Client: The target is a bacterial HicB-like antitoxin domain-containing protein.

Target sequence: MRYSVLLEPVNEPEFQGYYYAHIPTLDLTTHGQGIEGALAAAQELIEAWIGEKRARGETVPVEAKSLIAQVEVSDALLRP

Starting antibody Fv: VH: EVQLVESGGGLVQPGGSLRLSCAASGFSFIFDNMNWVRQAPGKGLEWVGQIGPKALSYTTHYAESVKGRFTISRDDSKNSLYLQMNSLKTEDTAVYYCARQIVTGSVSIDYWGQGTTVTVSS VL: DIVMTQTPLSLSVTPGQPASISCKSSQSLDGVVWRNRLNWVLQKPGQSPQRLIYEVSKRASGVPDRFSGSGSGTDFTLKISRVEAEDVGVYYCMQNSMRPTFGQGTKLEIK

Structure prediction before any mutation:
Amino acid sequence: MRYSVLLEPVNEPEFQGYYYAHIPTLDLTTHGQGIEGALAAAQELIEAWIGEKRARGETVPVEAKSLIAQVEVSDALLRP
Amino acid sequence: EVQLVESGGGLVQPGGSLRLSCAASGFSFIFDNMNWVRQAPGKGLEWVGQIGPKALSYTTHYAESVKGRFTISRDDSKNSLYLQMNSLKTEDTAVYYCARQIVTGSVSIDYWGQGTTVTVSS
Amino acid sequence: DIVMTQTPLSLSVTPGQPASISCKSSQSLDGVVWRNRLNWVLQKPGQSPQRLIYEVSKRASGVPDRFSGSGSGTDFTLKISRVEAEDVGVYYCMQNSMRPTFGQGTKLEIK
Repeated sequence: MRYSVLLEPVNEPEFQGYYYAHIPTLDLTTHGQGIEGALAAAQELIEAWIGEKRARGETVPVEAKSLIAQVEVSDALLRP
Repeated sequence: EVQLVESGGGLVQPGGSLRLSCAASGFSFIFDNMNWVRQAPGKGLEWVGQIGPKALSYTTHYAESVKGRFTISRDDSKNSLYLQMNSLKTEDTAVYYCARQIVTGSVSIDYWGQGTTVTVSS
Repeated sequence: DIVMTQTPLSLSVTPGQPASISCKSSQSLDGVVWRNRLNWVLQKPGQSPQRLIYEVSKRASGVPDRFSGSGSGTDFTLKISRVEAEDVGVYYCMQNSMRPTFGQGTKLEIK
């Protein structure tokens, strides 16, 4: 079972090397030191979340057949 | 219904200790970052510290003004948050709030307790 | 830490008139993650703080539409289109990227 994780560098000098980790399918967010730390935190959060939801008899969204694609937009729309 | 109820405040002399509690109900406590925020008389809100959930290994962070003197802990089985305050100073006089920071949706502080008053005075 | 600076620190408004509060952060609060973590908190006299606006512009449940938030980067604004007596209190901007930090607060009074 896999869930996609979006990683974003933390842009604060005190937290250099930290990343935010967002899990879109579950709408969860965490962070960690380094990419590996952020992914480890995300995995632990996802596992605890799923465990709690199932213990309550609740359904958990599953991430199946995910696709990542890009679309081109005009640079002129981003100009001042 | 979400409730956060602080307790344990009181009058203490400088150098003394107090332990504050925050009892949570109406939600699953175990996934949220929990914060302590204080407000000195006539002053603004000041963040004191935070404890992460189990998924973040219960990592704590503190404001510089309290680091080394205050300790945040939580007991997820009791839905409770604690603030151990040692070496108290007159500057620590404030109303202390516990505040929930959810890990879903907006990832914001969305609920505040009623506060408990700590007075540090000779 | 990200320093939050509010202006003005005090605001006296005739009922029915607009009010505007500025908040500036010491660093950009924009991010690749789909949510900006700029919030506005209201503390009415004698009450606990309560969430007013989150994600820059989203109103918390029960907040009237006369409250609106806007901004990006380092510059954010809370506007009240028509101030009412019940709006009296202290307004704080707050960010919660890594650790929460608050502005100094803006006291809103009716004159």

Consultant: Every structure and outcome here reflects how a prediction model sees the interface, rather than a laboratory measurement.

Client: Numbering sequentially along the heavy (HC) and light (LC) chains, would HC p.Lys54Ser + HC p.Gly105Ser strengthen the grip?

Consultant: No, predicted binding stays roughly where it was. In CDR-H2, either residue at HC 54 only grazes target Glu44. In CDR-H3, HC Ser105 loses glycine's backbone hydrogen bond to target Asp27, apparently at little cost. The starting design remains the parent sequence.

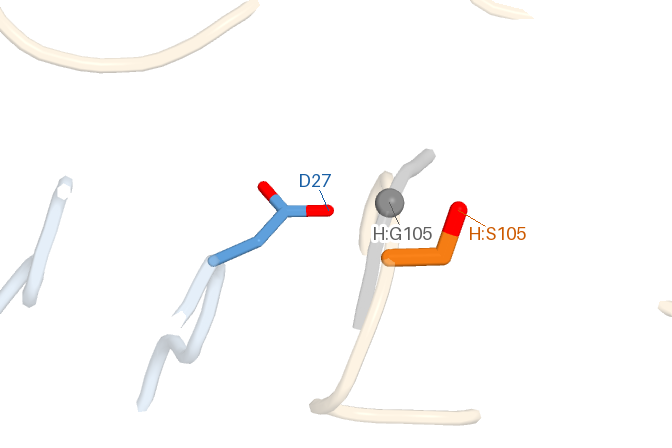
HC p.Gly105Ser beside target Asp27, with the old side chain gray, the new one orange and the target's residues blue. The close-ups each come from a single predicted structure, whose polar contacts are dashed; a bond that most other predictions lack is treated as absent in the text.

Client: Rate LC p.Trp34Ile: helps, hurts, or neutral?

Consultant: Neutral in the prediction, so it is set aside. This CDR-L1 tryptophan rests against target His22 and hydrogen-bonds to it. Isoleucine instead meets target Tyr20 and Thr29, with a backbone bond to target Glu8. Elsewhere, bonds to target Glu12 appear while the salt bridge from LC Arg35 to target Asp27 disappears, so gains and losses may cancel.

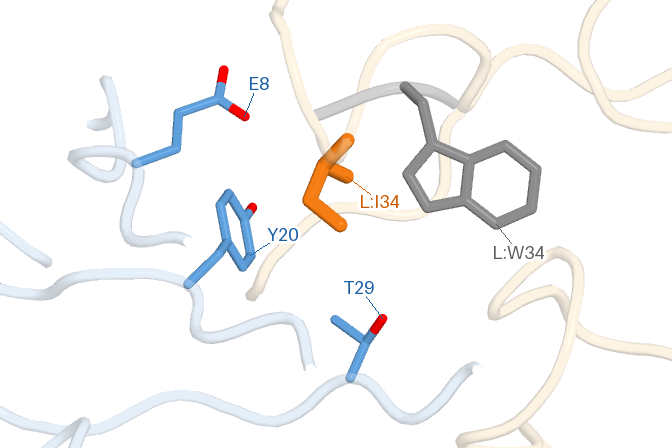
LC p.Trp34Ile with target Glu8, Tyr20 and Thr29, the old binder overlaid on the new pose.

Client: True or false: with LC p.Arg35His, the mutant binds less well than the parent sequence.

Consultant: False; it is predicted to bind about as well, and the parent sequence stays. Histidine gives up this CDR-L1 salt bridge to target Asp27 and finds no lasting partner. New contacts, including HC His61 against target Phe15, may compensate, or the bridge may contribute little.

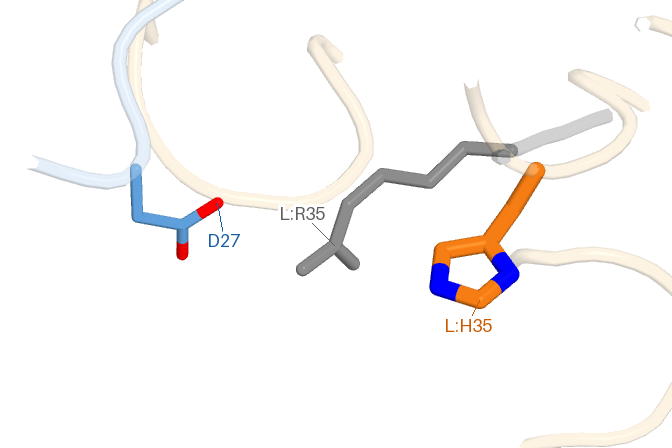
LC p.Arg35His beside target Asp27.

Client: Would HC p.Val107Asn strengthen the grip?

Consultant: Yes, predicted binding is far stronger, and this mutant becomes the parent sequence. In CDR-H3, valine simply lies against target Thr29. Asparagine keeps that contact and hydrogen-bonds to the threonine's backbone. An amide can satisfy an exposed strand backbone as valine's side chain cannot, which plausibly explains the gain. HC Gly105 also gains a backbone bond to target Thr29, and LC Met98 to target Glu12, though LC Val33 loses its bond to target Glu8.

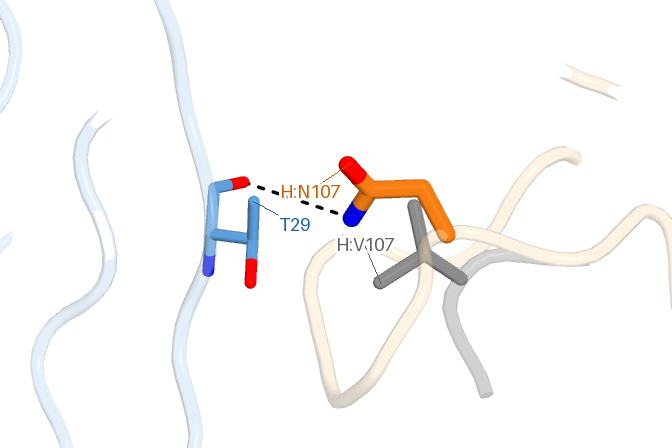
HC p.Val107Asn beside target Thr29.

Client: Does HC p.Phe31Leu + LC p.Trp34Ile help, hurt, or make no difference?

Consultant: It helps predicted binding, and both mutations are carried forward. In CDR-H1, the smaller leucine still covers Ala48, Trp49 and Glu52 on the target helix but no longer reaches its Leu45. LC Ile34 trades target His22 for Tyr20, Thr29 and a backbone bond to Glu8. HC Ile30 now meets target Glu52, and LC Val33 recovers its backbone bond. The LC mutation alone is neutral in the earlier background, but neither is isolated in this one, so the credit goes to the pair.

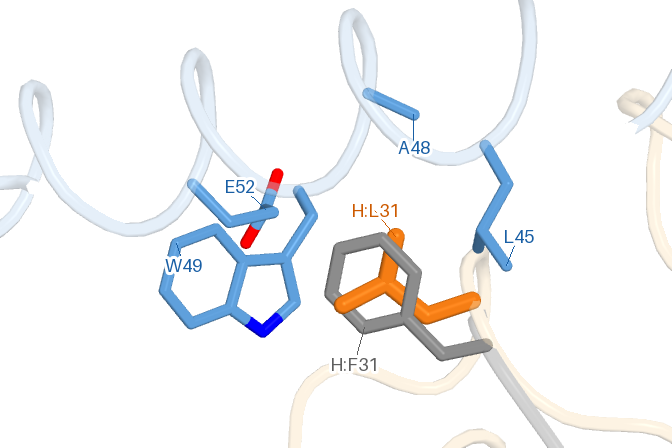
HC p.Phe31Leu with target Leu45, Ala48, Trp49 and Glu52.

Client: True or false: LC p.Val33Leu weakens binding.

Consultant: False; modelled binding holds level, and valine stays. Leucine loses this CDR-L1 position's side-chain contacts with target Leu6 and His22 but preserves the backbone bond to target Glu8, which may matter more. The bridge from LC Arg35 to target Asp27 also returns.

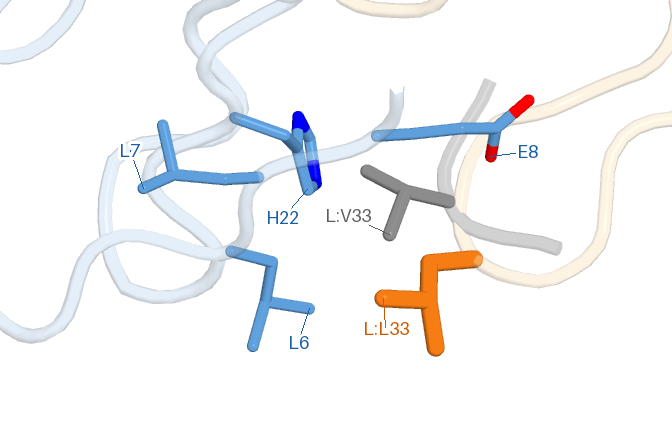
LC p.Val33Leu with target Leu6, Leu7, Glu8 and His22.

Client: Would HC p.Pro53Asn tighten the hold?

Consultant: Yes, it strengthens predicted binding and joins the parent sequence. The CDR-H2 proline has no steady contact, and asparagine only brushes target Leu45, so the contacts do not explain the gain. Removing proline's backbone constraint might let the loop settle more comfortably.

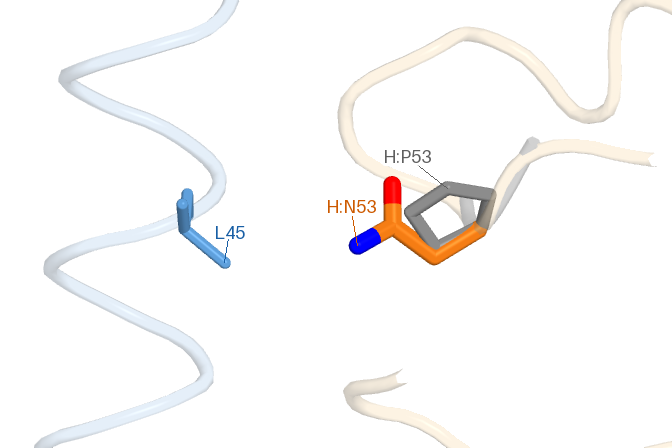
HC p.Pro53Asn beside target Leu45.

Client: How does LC p.Ile34Ser rate?

Consultant: Neutral, as computed, so isoleucine stays. Serine keeps the backbone bond to target Glu8 and the contact with target Tyr20. Its hydroxyl adds a bond to that glutamate, perhaps offsetting the lost packing against target Thr29.

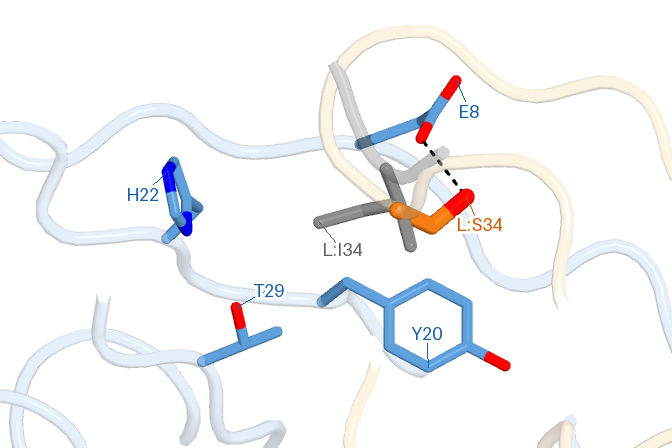
LC p.Ile34Ser with target Glu8, Tyr20, His22 and Thr29.

Client: True or false: HC p.Gly105Ser, by itself, falls short of the parent sequence.

Consultant: False; expected binding is about equal, and glycine is retained. Serine keeps a backbone bond to target Asp27 but loses the one to target Thr29. Its neighbours may make up the difference, as HC Val103 meets target Leu28 and HC Thr104 meets target Asp27.

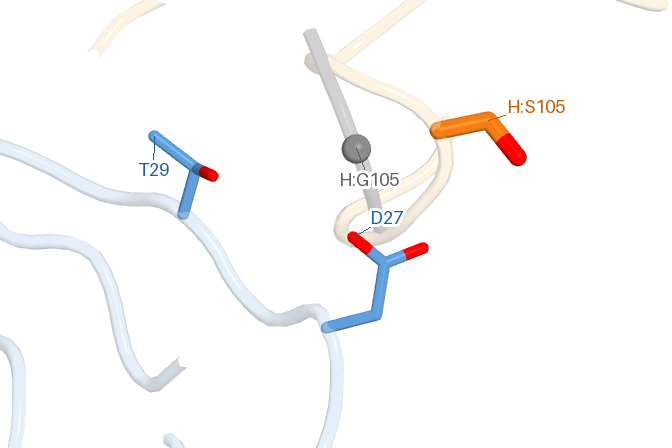
HC p.Gly105Ser with target Asp27 and Thr29.

Client: Would HC p.Asn53His + HC p.Gly105Ala strengthen the grip?

Consultant: No, the predicted grip is far weaker, and both are dropped. HC His53 adds only a glancing approach to target Thr30, while HC Ala105 keeps a bond to target Asp27 and loses that to target Thr29. Serine loses the same bond harmlessly, so that loss is a poor explanation. The bulkier histidine may fit CDR-H2 badly, but neither mutation is tested alone.

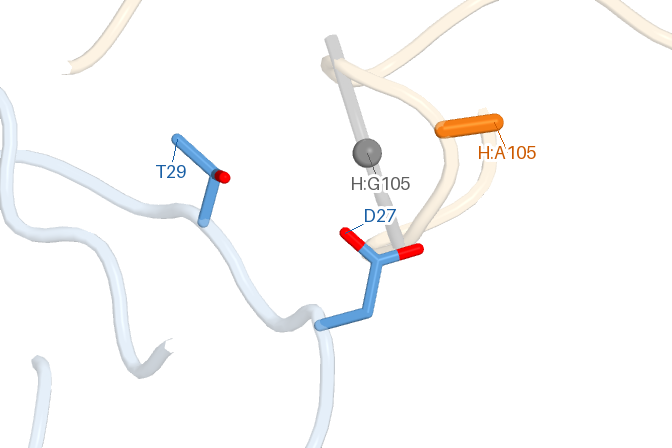
HC p.Gly105Ala with target Asp27 and Thr29.

Client: Rate LC p.Gly31Met + LC p.Arg99Phe: helps, hurts, or neutral?

Consultant: Neutral by prediction, and neither is kept. Where the CDR-L1 glycine skims target Glu8, methionine lies against it and target Tyr20. In CDR-L3, phenylalanine meets target Phe15, as arginine already does. LC Val33 loses touch with target His22, and the added hydrophobic surface brings no evident net benefit.

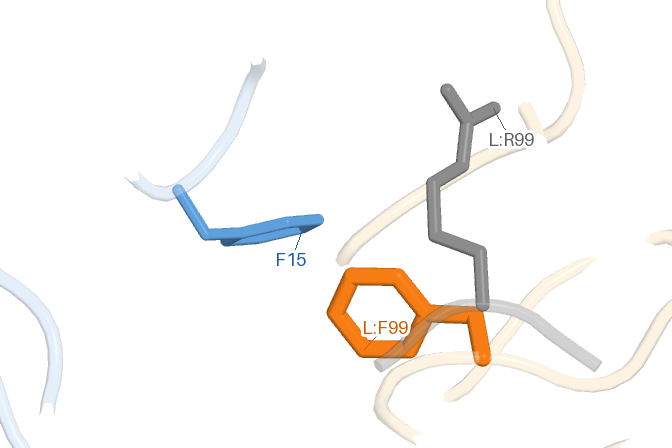
LC p.Arg99Phe beside target Phe15.

Client: True or false: with HC p.Val103His, the antibody binds less well.

Consultant: False; it is modelled to bind about as well, leaving the parent sequence unchanged. Histidine loses valine's contact with target Leu45, but this CDR-H3 position still pairs backbone to backbone with target Thr29. That bond needs no particular side chain, which may explain the tolerance.

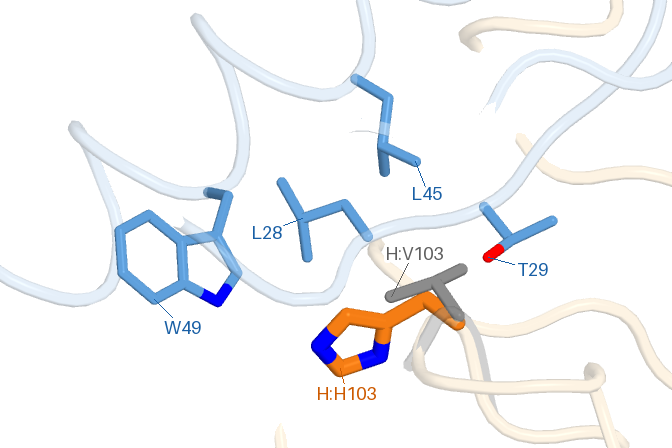
HC p.Val103His with target Leu28, Thr29, Leu45 and Trp49.

Client: Would LC p.Gly31Tyr improve binding?

Consultant: No, predicted binding hardly moves, so glycine stays. Tyrosine goes well beyond glycine's faint contact, lying against target Glu8, Asn11 and Tyr20 and bonding to the backbone of that asparagine. However, LC Arg37 loses its contact with target Tyr20. Filling this space seems to add little overall.

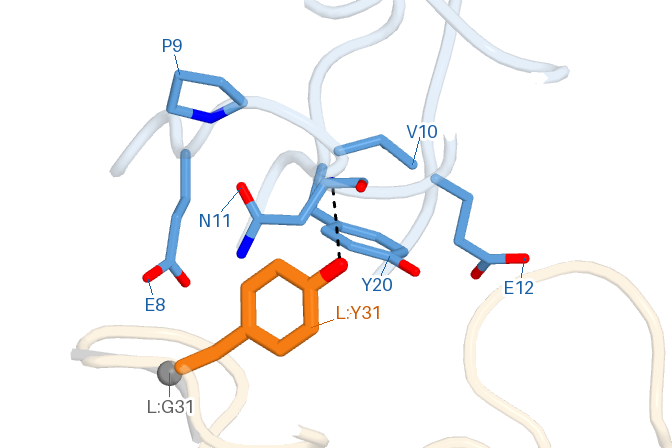
LC p.Gly31Tyr with target residues including Glu8, Asn11 and Tyr20.

Client: Does HC p.Ile30Leu + HC p.Leu56Phe help, hurt, or neither?

Consultant: It hurts predicted binding and is not kept. Either residue at HC 30 touches target Glu52. In CDR-H2, phenylalanine keeps leucine's contact with target His31 and adds target Thr30. No lost contact explains the decline; the larger ring or the altered branching in CDR-H1 could fit less well.

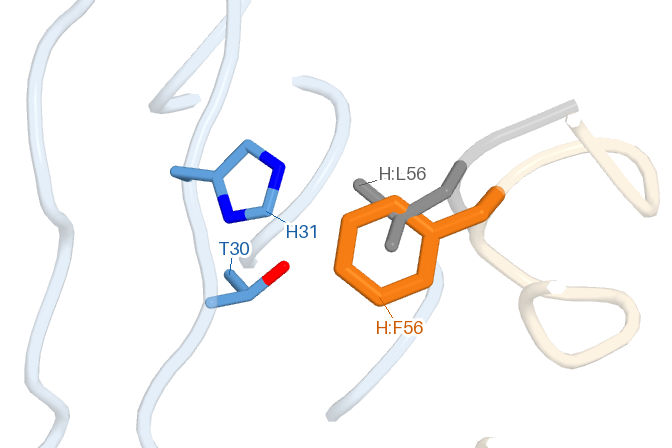
HC p.Leu56Phe with target Thr30 and His31.

Client: True or false: HC p.Ala55Gly + LC p.Met98Asn binds less well than the parent sequence.

Consultant: True, predicted binding is far weaker, and both are dropped. Without its methyl group, HC 55 in CDR-H2 loses its snug fit against target Glu44 and Leu45. In CDR-L3, methionine nestles among target Val10, Glu12, Phe15, Tyr18, Tyr20 and His31, with a backbone bond to the glutamate. The shorter, polar asparagine retains only target Phe15. Vacating that largely aromatic patch is probably costly, though the mutations' effects cannot be separated.

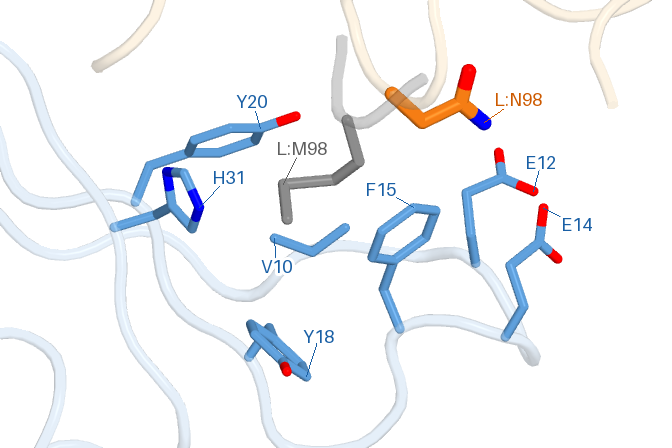
LC p.Met98Asn with target residues including Val10, Glu12, Phe15, Tyr18, Tyr20 and His31.

Client: Which design comes out best?

Consultant: The one carrying HC p.Phe31Leu + HC p.Pro53Asn + HC p.Val107Asn + LC p.Trp34Ile. It is predicted to bind far better than the start, with a confidently modelled interface.

Its sequence: VH: EVQLVESGGGLVQPGGSLRLSCAASGFSFILDNMNWVRQAPGKGLEWVGQIGNKALSYTTHYAESVKGRFTISRDDSKNSLYLQMNSLKTEDTAVYYCARQIVTGSNSIDYWGQGTTVTVSS VL: DIVMTQTPLSLSVTPGQPASISCKSSQSLDGVVIRNRLNWVLQKPGQSPQRLIYEVSKRASGVPDRFSGSGSGTDFTLKISRVEAEDVGVYYCMQNSMRPTFGQGTKLEIK

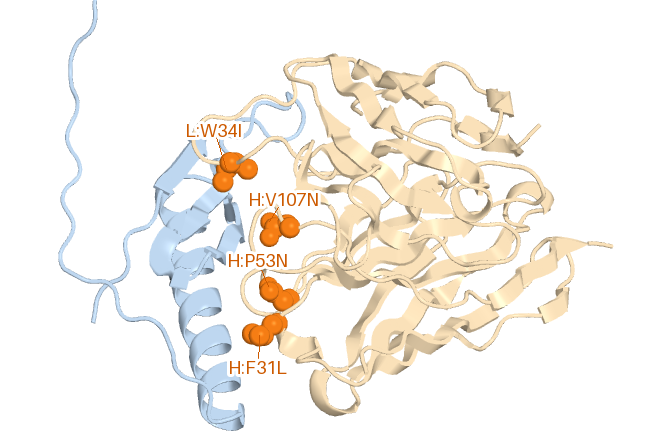
The whole final complex, with the target pale blue, the binder pale orange and side chains that differ from the start as orange spheres.

Client: What does this target want from a binder?

Consultant: The predictions favor a CDR-H3 that hydrogen-bonds along the target strand at Asp27 and Thr29, through the backbones of HC 103 and 105 and, most clearly, an asparagine at HC 107. They also prefer asparagine to proline at HC 53.

Around that core, they favor aliphatic side chains: HC Ile30, Leu31 and Ala55 against the target helix, HC Leu56 against target His31, and LC Met98 in the aromatic patch, although this evidence comes from paired mutations. CDR-L1 holds target Glu8 through its backbone and tolerates varied side chains, with no predicted reward for bulk at LC 31.

The combinations to avoid are HC His53 with Ala105, HC Leu30 with Phe56, and HC Gly55 with LC Asn98.